Researcher: Which surface does this minibinder cover on its target, a DUF6894 family protein from Methylobacterium?

Target: MKRDLVEPSIGKQMQRFYFDVQNDEAETDHVGVLCRDLDGVRACAVRTAACIAAEEAALRSHYHIIIIVRNEDGQTVFKTSLHIASV

Starting binder: NPSEIRVFEATYYVRIRHGGLVVELRKTLTLNVEEPSEELIERFYRAAREDAEAIAEVVARALAAQ

Predicted structure:
Amino acid sequence: MKRDLVEPSIGKQMQRFYFDVQNDEAETDHVGVLCRDLDGVRACAVRTAACIAAEEAALRSHYHIIIIVRNEDGQTVFKTSLHIASV
Amino acid sequence: NPSEIRVFEATYYVRIRHGGLVVELRKTLTLNVEEPSEELIERFYRAAREDAEAIAEVVARALAAQ
Repeated sequence: MKRDLVEPSIGKQMQRFYFDVQNDEAETDHVGVLCRDLDGVRACAVRTAACIAAEEAALRSHYHIIIIVRNEDGQTVFKTSLHIASV
Repeated sequence: NPSEIRVFEATYYVRIRHGGLVVELRKTLTLNVEEPSEELIERFYRAAREDAEAIAEVVARALAAQ
């Protein structure tokens, strides 16, 4: 993936990001994930959302998932809201 | 060393149909950067469709395994 070569120097300073989940319940992430840059954060958020969505699909035909990503300073840097419906 | 910090917010919406699923994705990106490039913003918008497709595919595979 040649697009990631635009930011090679960022890989030397990994930063921890926290992925809070809001579906039927609010779940605060106290562990976090080390990410090199915002592309890594986005990939992790997508993976997290996909895993939750796959689990929810077994339970209901209509669901909503919110992922809120915070940095080490507690600032929200990224938010993903999903609405999924099966017919 | 600029003292100005800009909060960048971008919201986009993508709807994907995939094997009997509809995935509607809305993303908001908040950055504490001084000057986000137009290329970064465009890449973020383009990635929204890719993200929605990736999620829809994972869900579809999970349902097909039932």

Modeller: An exposed strand edge and the neighbouring helix. Binder residues 20 to 30 pair with the target backbone from V87 to V77, while the binder's helix covers target R42 and an alanine-rich face. All structures and outcomes here are computed, not measured.

Researcher: With that as the baseline, what's the predicted outcome of N32→R + V33→S?

Modeller: A large reduction in binding. Neither original residue touches the target consistently, and the candidate has no reliable pose, so contacts don't explain the loss.

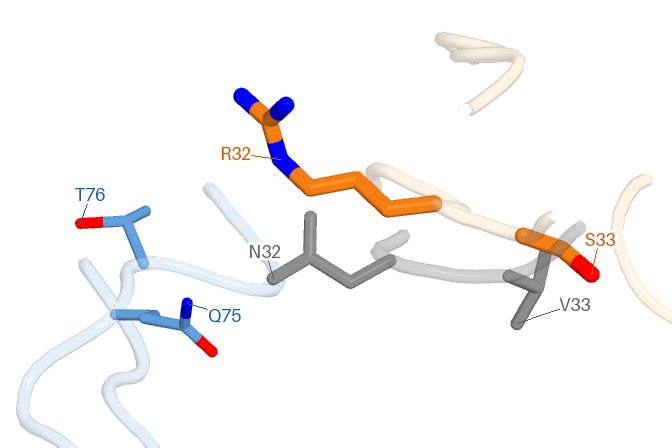
N32→R + V33→S overlaid on the earlier pose near target Q75 and T76, with old side chains gray, new ones orange and target residues blue. Only one of the repeated predictions is pictured each time, with dashes for its possible hydrogen bonds; the text follows the consensus of the predictions, so the two can differ.

Researcher: Assume L31→K + F44→I is introduced. Is binding predicted to drop?

Modeller: Yes, steeply, with no dependable placement. Binder L31 grazes target L38, and binder F44 rests against target F78. Adding charge and removing a ring may disrupt this hydrophobic patch.

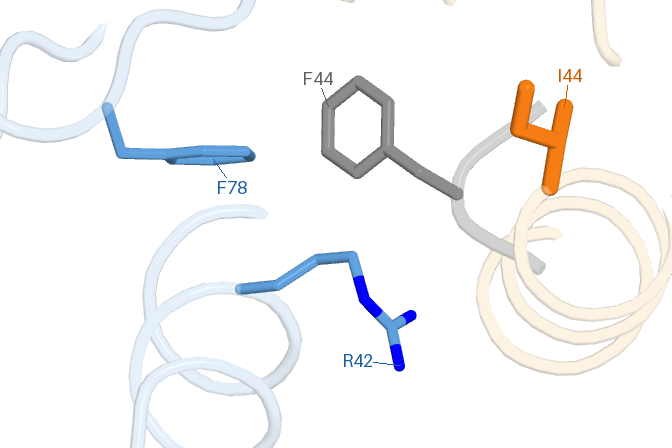
F44→I beside target R42 and F78.

Researcher: What does L25→V + V58→I do?

Modeller: It greatly weakens predicted binding and leaves the pose uncertain. Binder L25 normally meets target T80 and L82, and binder V58 meets target A50. Both stay hydrophobic, so shape may matter.

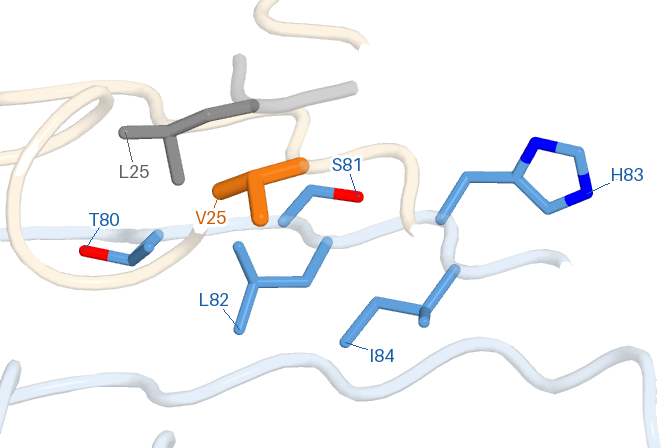
L25→V overlaid on the earlier pose, along target T80 to I84.

Researcher: Might E24→L + L63→F be expected to bind more poorly?

Modeller: Yes, much poorer binding is expected. Binder E24 pairs with the backbone of target H83, and binder L63 covers target A57. No trustworthy pose emerges to show which mutation hurts.

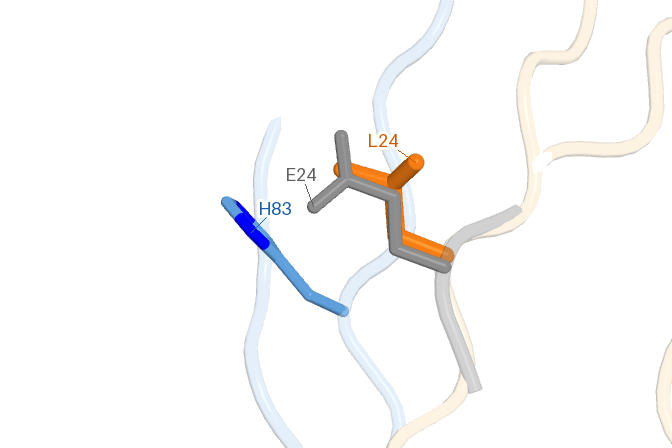
E24→L beside target H83.

Researcher: Is V22→M + R26→L tolerated without loss of affinity?

Modeller: Yes, predicted affinity is about unchanged, and the baseline stays. These strand positions keep their backbone hydrogen bonds to target A85 and S81, which plausibly depend little on these side chains.

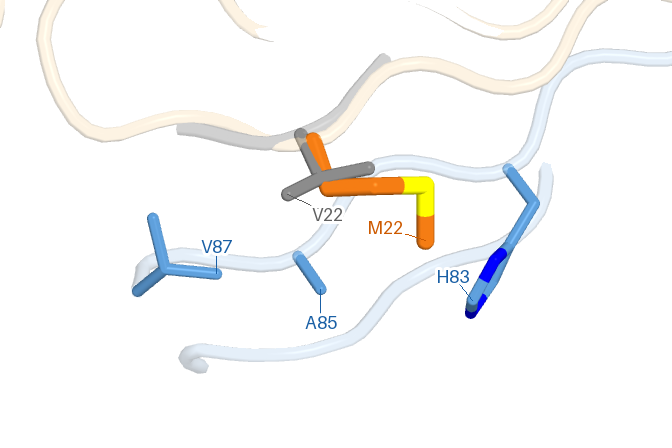
V22→M near target H83, A85 and V87.

Researcher: What's the outcome of L29→R + V58→A?

Modeller: A large predicted reduction, with no settled pose. Arginine puts charge where leucine meets target F78, and alanine offers less surface to target A50. Either could undermine hydrophobic packing.

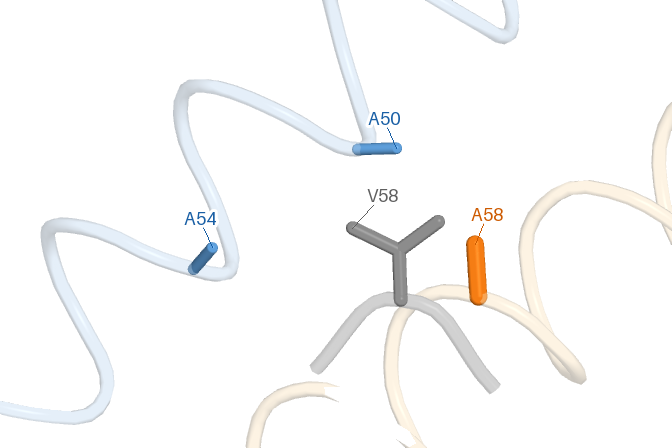
V58→A overlaid on the earlier pose, near target A50 and A54.

Researcher: Suppose the binder's helix takes V58→Q + A62→D. Does binding drop?

Modeller: Yes, it's predicted to drop. The new residues still touch target A50 and A54, but polar groups probably suit those methyl groups poorly. Binder T30 also loses its backbone bond to target V77.

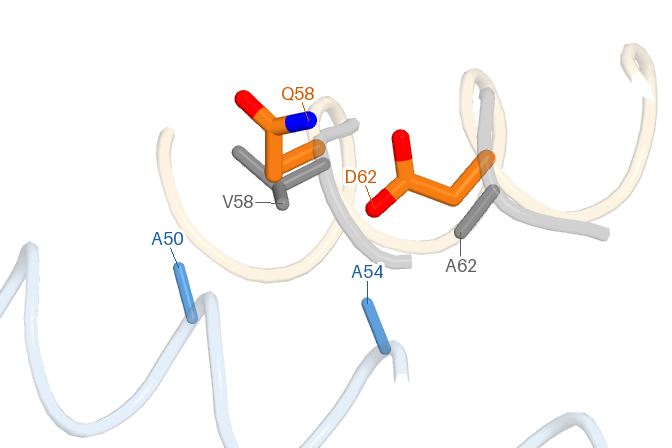
V58→Q + A62→D opposite target A50 and A54.

Researcher: What does V22→F + D51→E do to binding?

Modeller: It weakens modelled binding. Binder F22 retains the backbone bond to target A85, and E51 keeps the salt bridge to target R42, but binder F44 leaves target F78. The longer acid may disturb nearby packing.

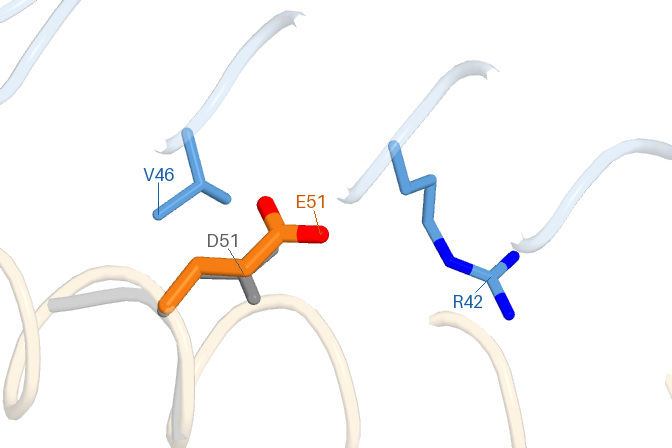
D51→E beside target R42 and V46.

Researcher: Might E24→K + D51→S bind more poorly?

Modeller: Yes, far more poorly by prediction, with no convincing pose. Serine cannot replace aspartate's salt bridge to target R42, though the charge reversal opposite target H83 may also contribute.

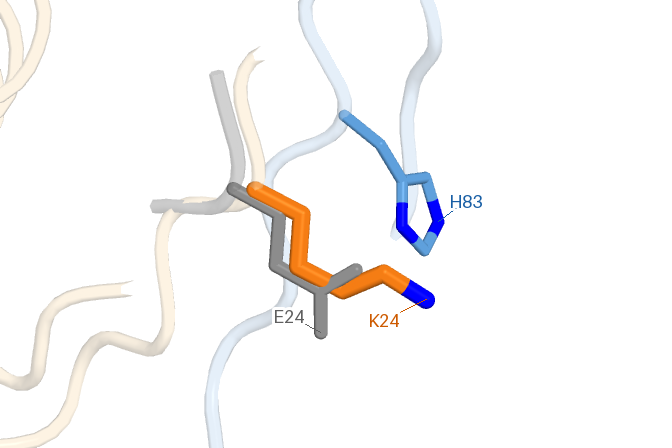
E24→K beside target H83.

Researcher: Is K27→N + E50→R tolerated?

Modeller: Yes, and predicted affinity improves greatly, making this the baseline. Binder K27 sits near the similarly charged target R42. Asparagine removes that likely repulsion, keeps touching target F78, and adds packing and a hydrogen bond with target T80. Elsewhere, binder V22 reaches target V87 and binder Q66 reaches target A58. Binder position 50 has no consistent contact before or after, so N27 offers the clearer explanation, though its effect isn't isolated.

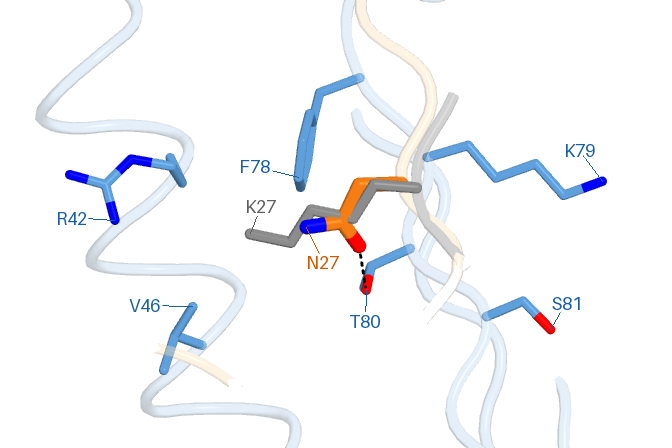
K27→N among target R42, F78 and T80.

Researcher: From there, what's the outcome of T28→V + V59→M?

Modeller: A large reduction in predicted binding. Binder V28 keeps its backbone bond to target K79 and adds packing, while methionine extends beyond target A53 to A54 and I84. Yet binder L21 loses target S86, so the extra contact may reflect crowding.

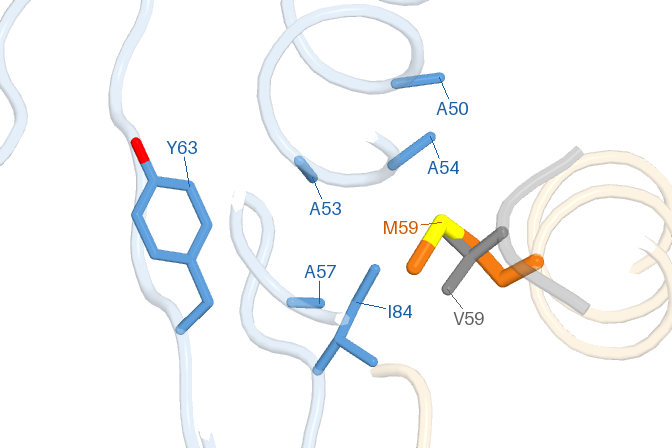
V59→M among target A53, A54 and I84.

Researcher: Assume V22→D + Q66→I. Is binding predicted to fall?

Modeller: Yes, it is. Aspartate keeps the backbone bond to target A85 but loses the packing on V87, and the binder's last residue lets go of target A58. Binder I55 also loses target V46, although binder V58 gains target A54.

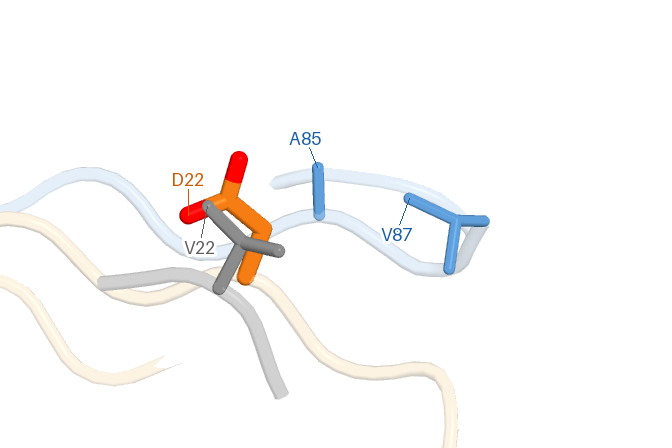
V22→D near target A85 and V87.

Researcher: What does T30→S + E35→N do?

Modeller: Nothing notable; predicted binding holds steady and the baseline stays. Serine preserves the backbone bond and packing with target V77, suggesting threonine's methyl is dispensable. Binder loop position 35 makes no lasting contact either way.

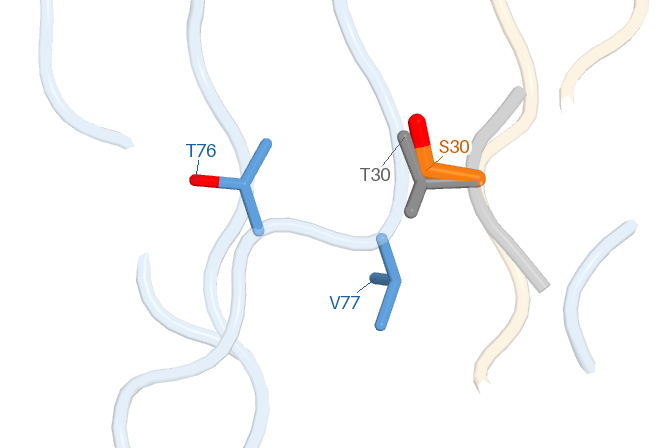
T30→S beside target T76 and V77.

Researcher: Might V22→P + E24→R be expected to bind more poorly?

Modeller: Yes, far poorer binding is expected. The pose shifts, and backbone bonds to target S81, H83, A85 and V87 disappear, with binder R24 now against V87. Proline lacks the amide hydrogen used in strand pairing, a plausible cause.

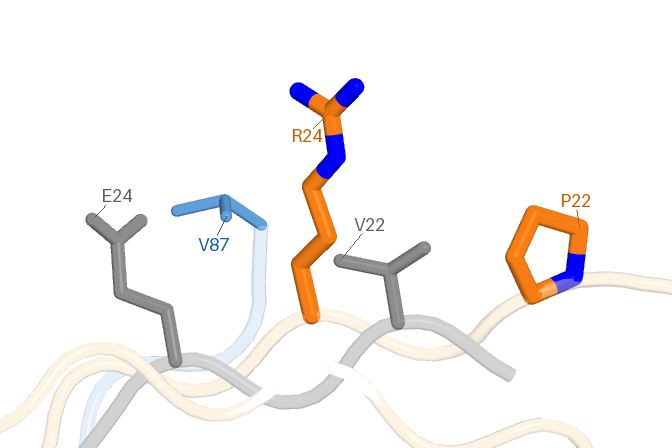
V22→P + E24→R near target V87, with the old binder overlaid on the new pose.

Researcher: Is R26→V + N32→R tolerated without loss of affinity?

Modeller: Yes, predicted affinity even improves, and this becomes the baseline. Valine, which generally favors strands, keeps the backbone bond to target S81. Binder N32, which by now hydrogen-bonds to target Q75, gives way to an arginine that lies against Q75 and bonds to the target T76 backbone. Binder L29 also gains contact with target F78. The earlier loss with N32→R may therefore reflect V33→S or the different background.

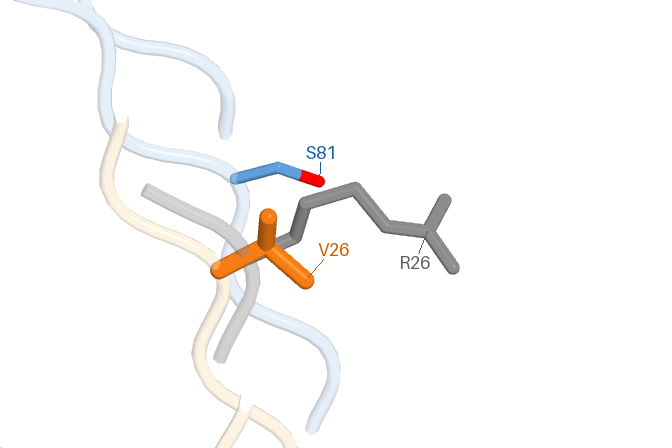
R26→V beside target S81.

Researcher: What's the binding outcome of L21→F + R32→V?

Modeller: A large predicted reduction. Phenylalanine gives up target S86 and only brushes V87. Valine trades arginine's contacts for packing and a backbone bond with target V77, while binder T30 loses its own bond there and binder N27 loses packing on target T80. The strand seems to sit differently.

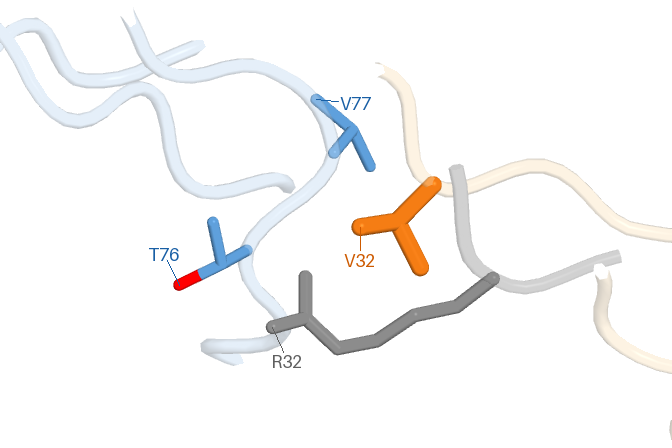
R32→V near target T76 and V77, with the old binder overlaid on the new pose.

Researcher: Suppose I16→V + A47→E is introduced. Does binding drop?

Modeller: Yes, a drop is predicted. Binder position 16 has no regular target contact. Glutamate adds a salt bridge to target R42, which alanine simply touches, but approaches the negative target D39, whose bridge to binder R43 disappears. That exchange may cost more than it gains.

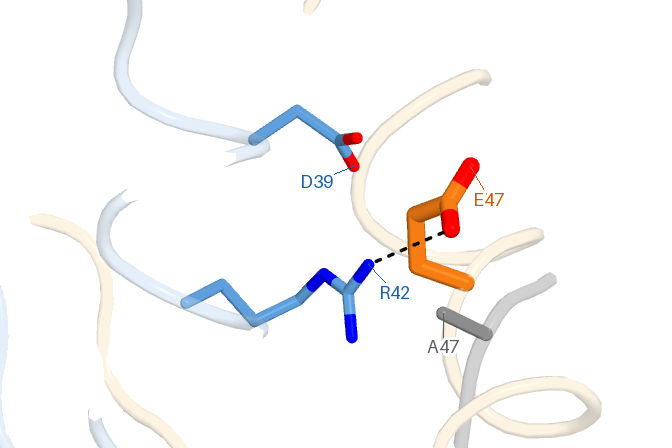
A47→E near target D39 and R42.

Researcher: What does L31→Y + L63→K do?

Modeller: It greatly weakens computed binding. Tyrosine meets target L38 more fully, and lysine swaps hydrophobic contact with target A57 for packing on A58 and hydrogen bonds to target A57, R60 and S86. Binder D51 loses packing on target R42. The new bonds may not repay taking lysine out of water, though tyrosine could share the blame.

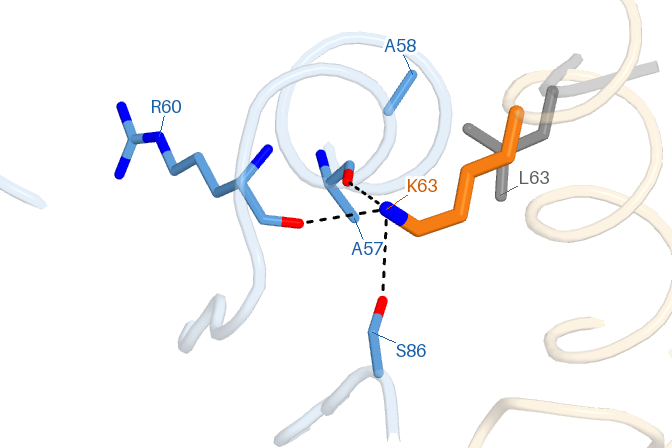
L63→K among target A57, A58, R60 and S86.

Researcher: Which candidate is best overall?

Modeller: The one carrying R26→V + K27→N + N32→R + E50→R, predicted to bind far better than the start, with a confidently modelled interface.

Final binder: NPSEIRVFEATYYVRIRHGGLVVELVNTLTLRVEEPSEELIERFYRAARRDAEAIAEVVARALAAQ

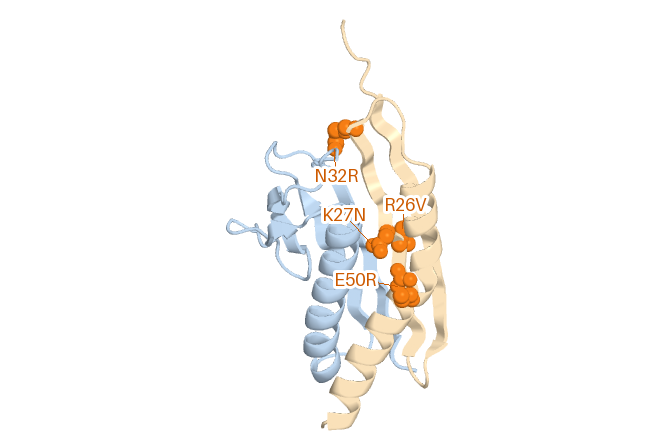
The final complex, with the target pale blue, the binder pale orange and side chains that differ from the start as orange spheres.

Researcher: What does this target want from a binder?

Modeller: The predictions favor an unbroken strand whose even positions from 20 to 30 pair with the target backbone. Some side chains there can vary: valine or methionine at 22, arginine, leucine or valine at 26, and threonine or serine at 30. Between them, hydrophobic binder L21, V23, L25 and L29 supply packing, and neutral N27 bonds to target T80. Binder R32 extends the contact to target Q75 and T76.

On the binder's helix, they favor aromatic F44 against target F78, small A47 and acidic D51 by target R42, and basic R43 by target D39. Nonpolar binder I55, V58, V59, A62 and L63 cover the alanine-rich face.

Because mutations come in pairs, individual effects remain inferences. Still, the predictions argue against proline in the pairing strand, positive charge at binder 27, acid at binder 47, and polar or bulkier groups over the target's alanines, even when those add contacts.